The starting design was a 78-residue minibinder, modelled with its third and fourth helices against the strands and loops of a DUF3127 domain-containing protein from Bacteroidota.

Target sequence: MSLELKGRLVQKLQKESGEGRNGRWEKQQFVIETQEQYPKKVCIVCWGDKISMLDSLNEGDQLNVSVNIESREYNSRWYTDVRAWRIERVAGEDPSPGELPGDFSQELPPPEIEDADTTDDLPF

Starting design: SNFFFFFSMKGLTPDERIIAIKLMQLQELLEKNKDDKEFRKLLAIALDMVEAYLKNPKIVHDVYSFMDYIIDDWREKQ

Structure prediction before any mutation:
């Protein structure tokens, strides 16, 4: 039994990496948006060899993402980890024109504010 | 390094206990996958990340996530 999340690819985040004595680790996050009446965004992480799954994907692709989900408590706050281990592109179901036209993410000035408000933002 | 060094749970912080449990899980997988070069490489990198966590605790969630990525992948191969 596996957990699967369905959604449209919204964004691939910048790949992150670190170098240790025994090699390099890489991680890349991506965001999907659920295709429901009130869409939700879910940020998902790929580590290592799973990153290559993102190489062939384009924004707008409909995805079925197999994930492992685990939460842990840290400093009296719960942190949830969503890790992808398989991604399937779903054959085209065009979104209803009423669901996507007039995207409410207007062309806002996009301040790239570096804010350390998450514990996942690690300074290596 | 000897994973049993981490198994004295009474003196560990909650984060250290979680890391110790995941190291035990990795040790079990190592015994079943001694000749798997990719597993051994990823395990070595995970140990580097645990060492880095000891100097910079802010990275603990990435350490957990990376260790679980290894554990989950190799458990599915069993």
């Amino acid at each position: 039994m596996s957990l699967e999340l369905k959604g449209r690819l919204v964004q691939k985040l910048q790949k992150e990496s670190g170098e240790g004595r025994n090699g390099r680790w890489e991680k890349q996050q991506f965001v999907i948006e659920t295709q429901e009446q009130y869409p939700k965004k879910v940020c998902i992480v790929c580590w290592g060899d799973k990153i290559s799954m993102l190489d062939s994907l384009n924004e707008g692709d409909q995805l079925n993402v197999s994930v492992n989900i685990e939460s842990r408590e840290y400093n009296s706050r719960w942190y949830t980890d969503v890790r992808a281990w398989r991604i399937e592109r779903v054959a085209g179901e065009d979104p209803s024109p009423g669901e996507l036209p007039g995207d409410f993410s207007q062309e806002l000035p996009p301040p790239e504010i570096e804010d350390a408000d998450t514990t996942d933002d690690l300074p290596f | 390094s000897n994973f049993f060094f981490f198994f004295s749970m009474k003196g560990l912080t909650p984060d250290e206990r979680i890391i110790a449990i995941k190291l035990m899980q990795l040790q079990e997988l190592l015994e079943k996958n001694k000749d798997d070069k990719e597993f051994r490489k990823l395990l070595a990198i995970a140990l580097d990340m645990v060492e880095a966590y000891l100097k910079n605790p802010k990275i603990v969630h990435d350490v957990y996530s990376f260790m679980d990525y290894i554990i989950d992948d190799w458990r599915e191969k069993q």

All structures and binding outcomes here were computer predictions, not measurements.

From helix 3, binder Ala44, Ile45, Asp48 and Met49 met the target's Gly20–Trp25 turn. From helix 4, binder Asp62, Ser65, Phe66 and Tyr69 gathered around target Trp47, while binder Asp68, Asp72 and Asp73 faced a mixed patch of target charges: Asp49, Lys50, Glu70, Arg72 and Arg83. Each mutant was compared with its parent sequence, the best design up to that point.

The verdict on binder Pro57→Tyr was greatly impaired predicted binding. The loop proline had only grazed target Tyr74, and the mutant could not be placed reliably on the target. So slight a contact did not explain the loss, though proline may have helped shape the loop before helix 4. Pro57 stayed.

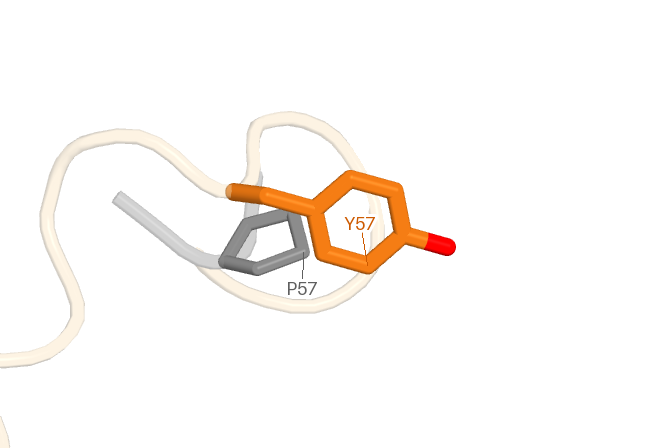
Pro57→Tyr, with the old side chain gray and the new one orange; target residues, blue in close-ups, are too distant to appear here. In every panel, a dashed line is a polar contact in that particular model; the discussion ignores those that don't recur across predictions.

Carrying Phe66→Met, the modelled complex appeared less stable than with the parent sequence. Methionine still lay against target Trp47, but binder Tyr69 lost its hydrogen bond to the backbone of target Asp49. A flexible side chain probably supported this cluster less well than a flat aromatic ring, and Phe66 was retained.

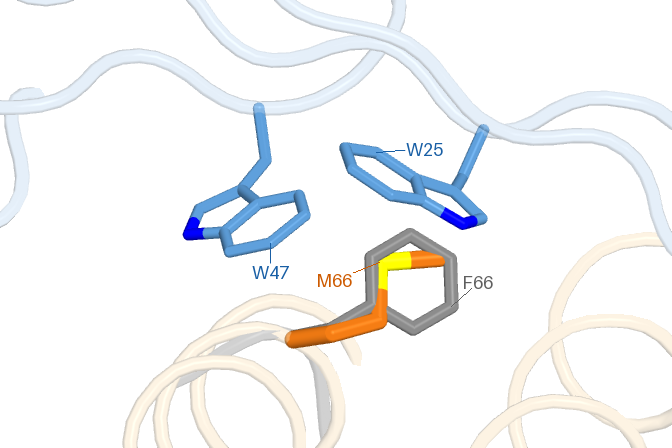
Phe66→Met beside target Trp25 and Trp47.

Ala52→Gln yielded a binder predicted to be equivalent to the parent sequence. Alanine had made no lasting contact, and glutamine only brushed target Glu19, Gly20 and Trp25, apparently too lightly to matter. The substitution was not kept.

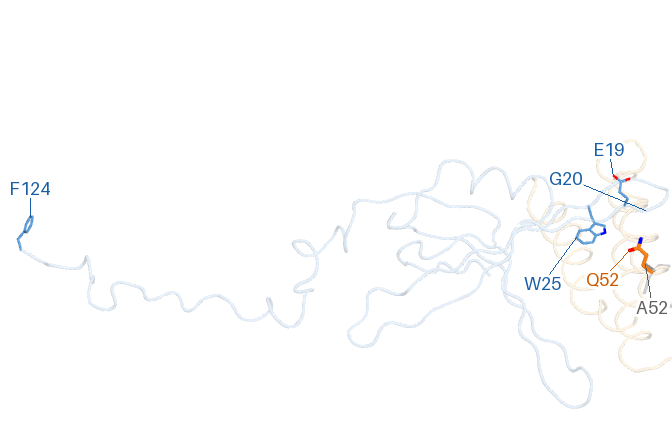
Ala52→Gln with target Glu19, Gly20, Trp25 and Phe124.

For Asp15→Leu + Ile45→Leu, the computed verdict was an equivalent binder. Leu15 rested on target Tyr74 as aspartate had. Leu45 kept target Gly23 but exchanged Trp25 for Asn22 and Arg24, and binder Glu51 gained a salt bridge to target Arg21. The pair rearranged contacts without a net benefit, and neither substitution went forward.

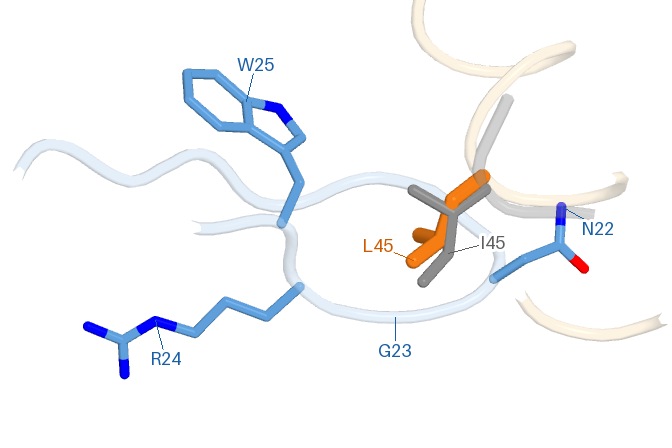
Ile45→Leu with target Asn22, Gly23, Arg24 and Trp25.

With Tyr69→Gln, the complex was predicted to be less stable. Tyrosine had lain against target Trp47 and Lys50 and hydrogen-bonded to Asp49, including its backbone. Glutamine kept only the Trp47 contact, and a salt bridge from binder Glu51 to target Arg21 did not compensate. The site seemed to suit a broad ring with a polar tip, so Tyr69 remained.

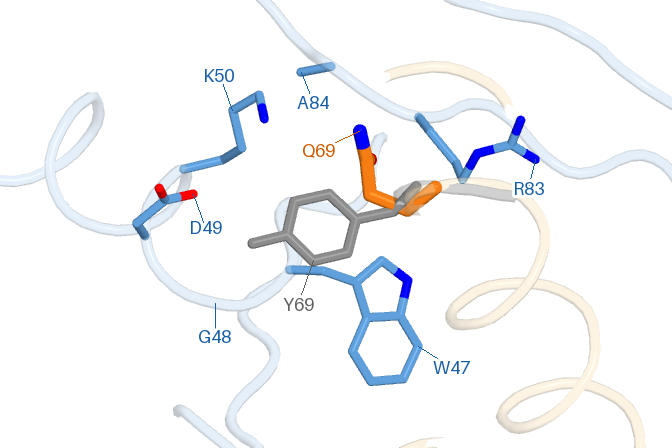
Tyr69→Gln among target Trp47, Gly48, Asp49 and Lys50.

Asp48→Leu yielded a far looser binder in the prediction. Aspartate had nestled against target Gly20, Arg21 and Asn22, hydrogen-bonding to the backbone of the latter two and to the Asn22 side chain. The mutant had no dependable bound arrangement to inspect, but a leucine side chain cannot make such bonds, and their loss probably released the turn. Asp48 stayed.

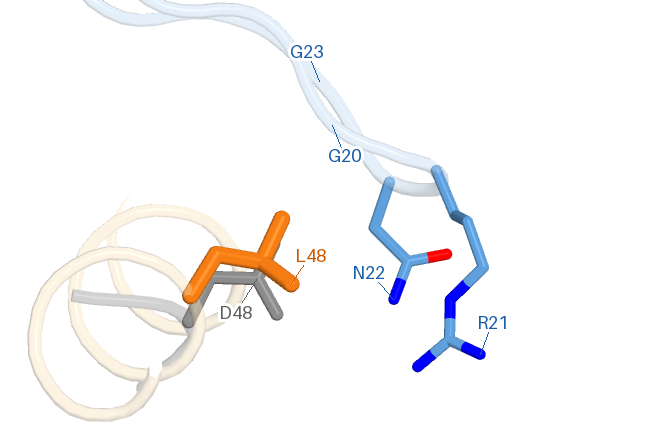
Asp48→Leu with target Gly20, Arg21, Asn22 and Gly23.

The Asp62→Tyr mutant was judged impaired in predicted binding. Tyrosine still touched target Lys27 and Trp47, but a hydrogen bond replaced the salt bridge to Lys27. It also reached the target's tail at Asp121–Pro123, while binder Asp48 traded its packing against target Gly20 and Arg21 for a salt bridge to Arg21. The added contacts apparently did not repay the loss of the Lys27 charge pair, and the substitution was dropped.

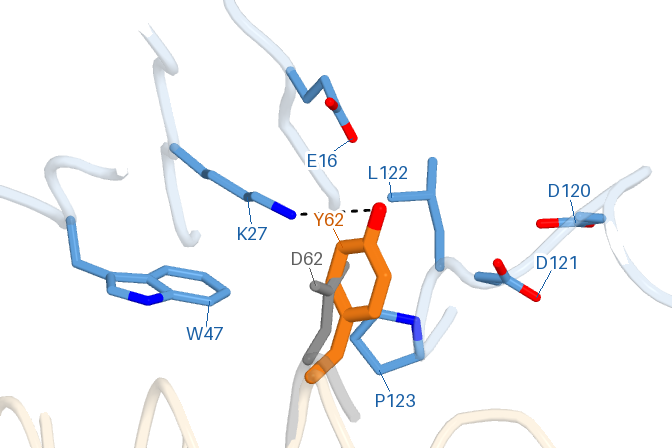
Asp62→Tyr with target Glu16, Lys27, Trp47 and Asp120–Pro123.

Carrying Ala44→Gly, the modelled complex appeared more stable. Alanine had simply leaned on target Asn22, whereas glycine hydrogen-bonded to it through the binder backbone, perhaps because removing the methyl group allowed a closer approach. The bridge from binder Glu51 to target Arg21 also appeared, but it had already accompanied mutants that did not improve. This mutant became the parent sequence.

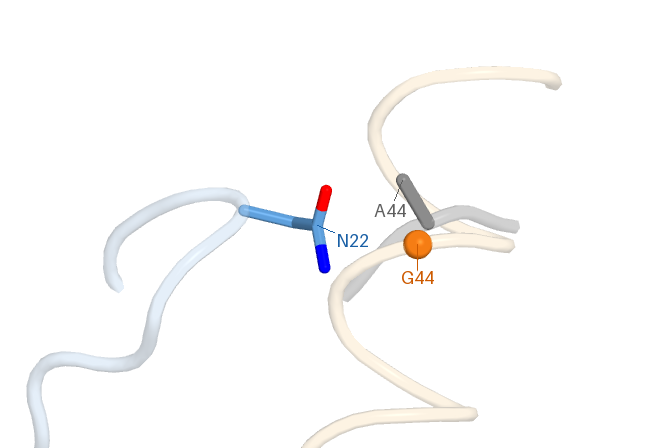
Ala44→Gly beside target Asn22.

Applied to the new parent sequence, Asp62→Ala gave looser predicted binding. Alanine kept the contact with target Trp47 but lost Lys27 altogether. Both replacements at this position had removed the salt bridge, which suggested that it was worth more than any repulsion from nearby target Glu16. Asp62 was retained.

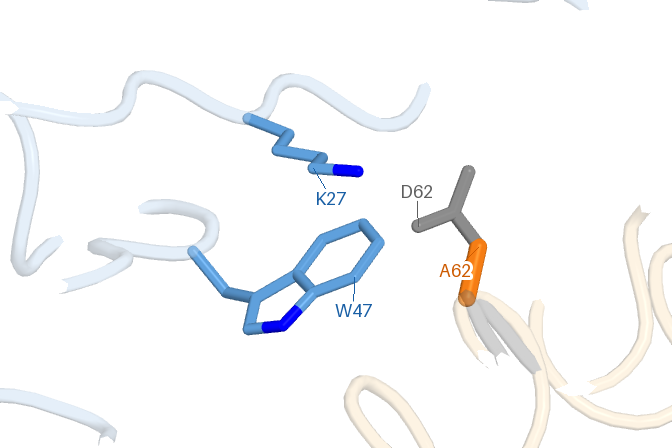
Asp62→Ala with target Lys27 and Trp47.

The computed verdict on Glu76→Arg was an improved binder. Glutamate, late in helix 4, had no consistent partner on the target. Arginine hydrogen-bonded to target Asn68 and lay against Trp85. Its long side chain and flat, positive end suit an aromatic surface, which plausibly outweighed the like charge of target Lys50 close by. Arg76 joined Gly44 in the parent sequence.

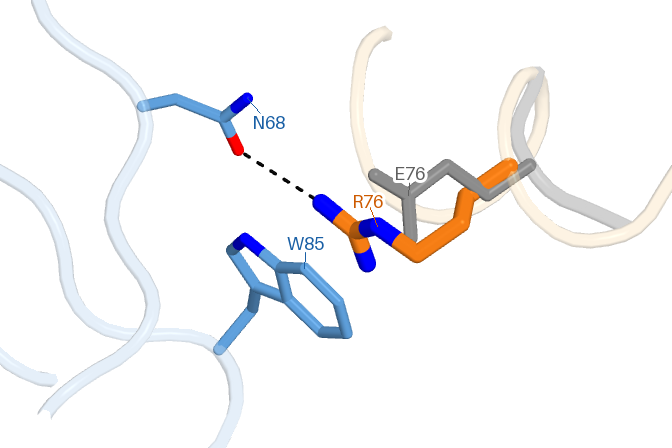
Glu76→Arg with target Asn68 and Trp85.

With Tyr64→Val + Asp68→Ser, the complex was predicted to be more stable. Valine gave up tyrosine's contact with target Arg72. Serine gave up salt bridges to target Arg72 and Arg83, but hydrogen-bonded to target Glu70, whose charge had sat close to the aspartate's. Binder His61 came against target Arg72, and binder Asp72 now lay near target Glu70. Relief of repulsion at position 68 or extra room at 64 may have helped, but neither substitution was tested alone. Both were carried forward.

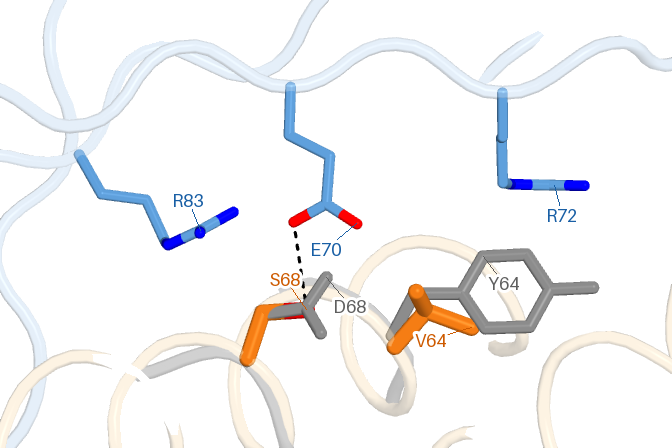
Tyr64→Val + Asp68→Ser with target Glu70, Arg72 and Arg83.

Asp72→Glu yielded a binder expected to match the parent sequence. The longer acid added a hydrogen bond to target Asn68, while keeping both the salt bridge to target Arg83 and the proximity to Glu70. Conserving the charge seemed to conserve the residue's role, and Asp72 stayed.

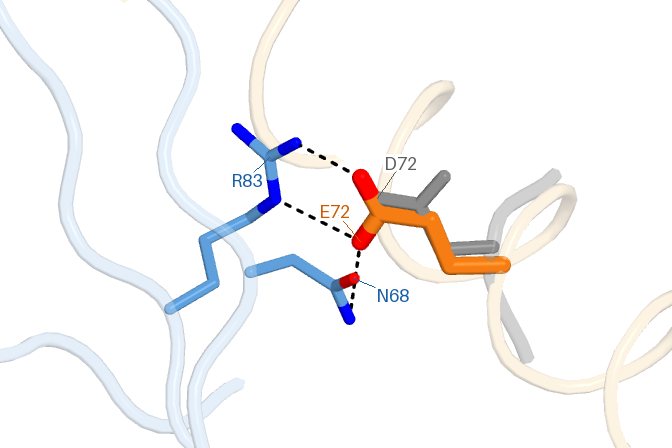
Asp72→Glu with target Asn68 and Arg83.

For Ile59→Phe, the verdict was equivalent predicted binding. Neither side chain at this loop position engaged the target steadily, so the ring apparently had nothing to add. It was not adopted.

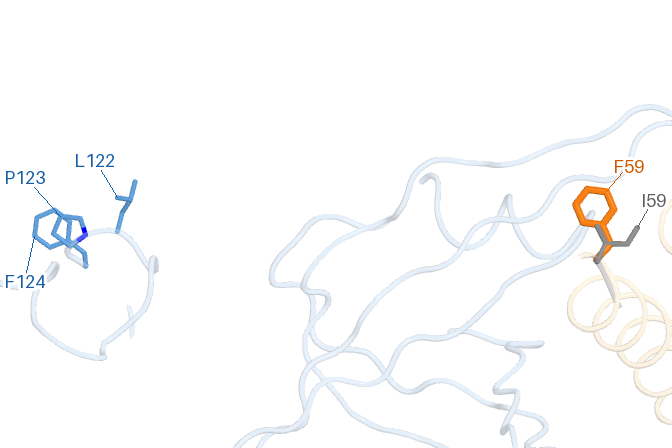
Ile59→Phe with target Leu122, Pro123 and Phe124.

Carrying Glu51→Pro, the modelled complex appeared about as stable as before. Glu51 had no persistent target contact in this parent sequence, nor did proline, although binder Met49 lost touch with target Trp47. Proline usually strains a helix, and the contacts did not explain why it was tolerated. Glu51 was kept.

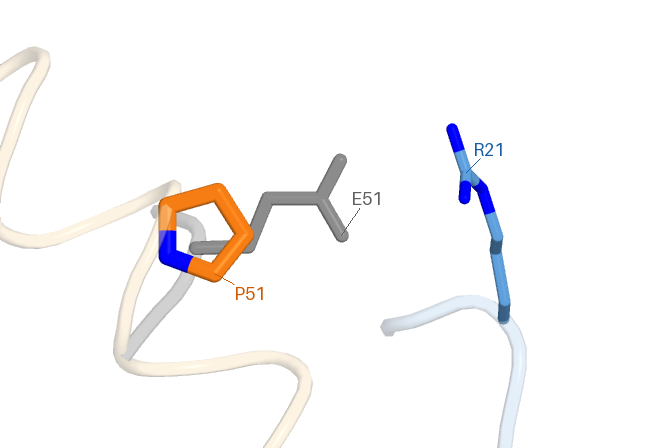
Glu51→Pro with target Arg21.

Lys58→Leu produced a binder computed to be on a par with the parent sequence. Neither loop residue held a contact with the target. Binder His61 lost its hydrogen bond to target Arg72 and its packing with Arg72 and Tyr79, touching Asp81 instead, which suggested that its exact partners mattered little. The parent sequence was unchanged.

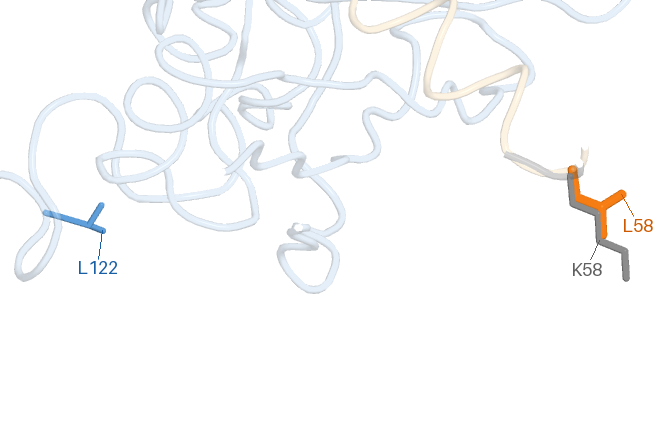
Lys58→Leu with target Leu122.

The verdict on Ile45→Trp + His61→Trp was severely impaired predicted binding. Trp45 left target Gly23, kept Trp25, and added Arg24 and Asn22, with a hydrogen bond to the Asn22 backbone. Trp61 stayed against target Arg72 and Tyr79 but lost the hydrogen bond to Arg72, and binder Glu38 came near the like-charged target Asp49. The bulky rings may have shifted how the binder sat, though the contacts did not account for so large a loss or show which substitution caused it. Both were discarded.

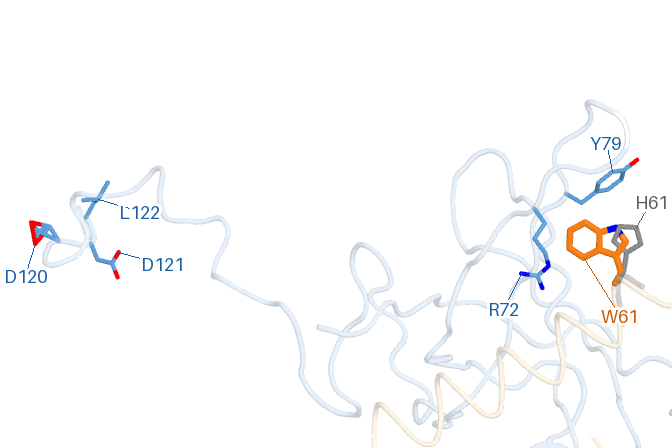
His61→Trp with target Arg72, Tyr79 and Asp120–Leu122.

With Ile59→Val, the modelled complex appeared about as stable as with the parent sequence. Like isoleucine and phenylalanine at this loop position, valine found no lasting partner on the target, while binder His61 exchanged its contact with target Tyr79 for one with target Asp81. The position seemed to tolerate both larger and smaller hydrophobic side chains, and Ile59 stayed.

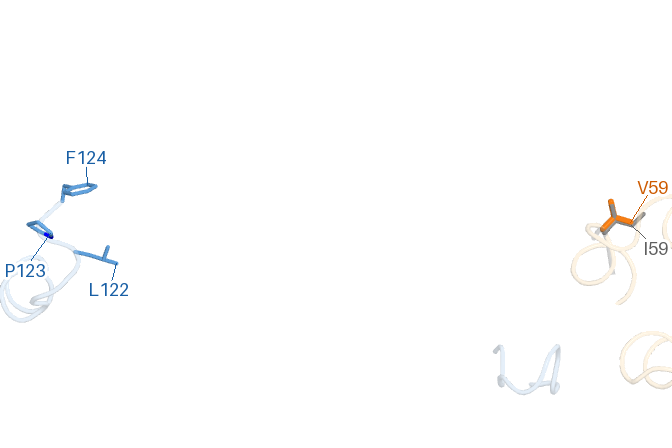
Ile59→Val with target Leu122, Pro123 and Phe124.

Asp48→His yielded a binder predicted to be looser. Histidine still touched target Gly20 and Arg21 but lost Asn22 and made none of aspartate's hydrogen bonds to the turn. Binder His61 also changed partners, as it had without cost in the Lys58→Leu mutant, so the missing bonds at position 48 were the likelier cause. That reading also fitted Asp48→Leu, and Asp48 was retained.

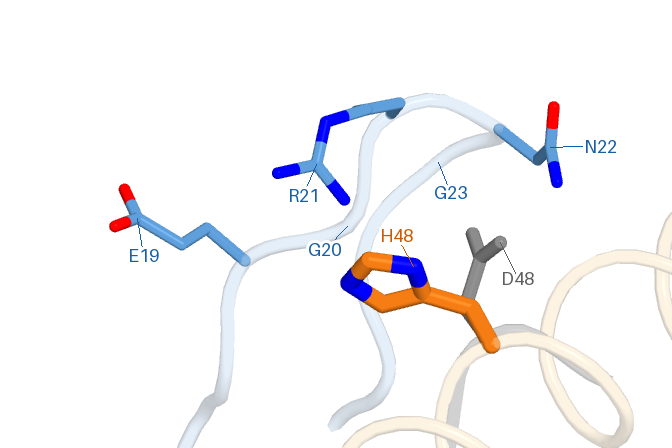
Asp48→His with target Glu19, Gly20, Arg21, Asn22 and Gly23.

The best design overall carried Ala44→Gly + Tyr64→Val + Asp68→Ser + Glu76→Arg. It was predicted to bind far better than the starting design, and its interface was modelled with confidence.

Final sequence: SNFFFFFSMKGLTPDERIIAIKLMQLQELLEKNKDDKEFRKLLGIALDMVEAYLKNPKIVHDVVSFMSYIIDDWRRKQ

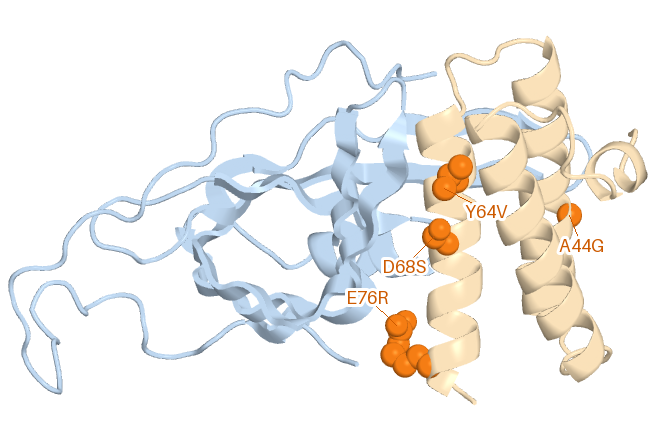
The whole final complex, with the target pale blue, the binder pale orange and the side chains that differ from the start as orange spheres.

Taken together, the predictions favored a binder that held the target's Gly20–Asn22 segment with hydrogen bonds, through aspartate at binder position 48 and the backbone of glycine at 44. Around target Trp47 they favored the rings of binder Phe66 and Tyr69, with an acid at 62 to pair with target Lys27. Further along helix 4, they favored arginine at 76 against target Trp85 and accepted either acid at 72 opposite target Arg83. Near target Glu70 and Arg72, the smaller binder Val64 and Ser68 were preferred as a pair, even at the price of salt bridges.

The changes to avoid, by the same predictions, were removing the carboxylate at binder position 48 or 62, trading the rings at 66 or 69 for flexible side chains, replacing Pro57 with tyrosine, and placing tryptophans at 45 and 61 together. The substitutions tried at binder positions 51, 52, 58 and 59, which lacked firm contact with the target, left predicted binding about where it was.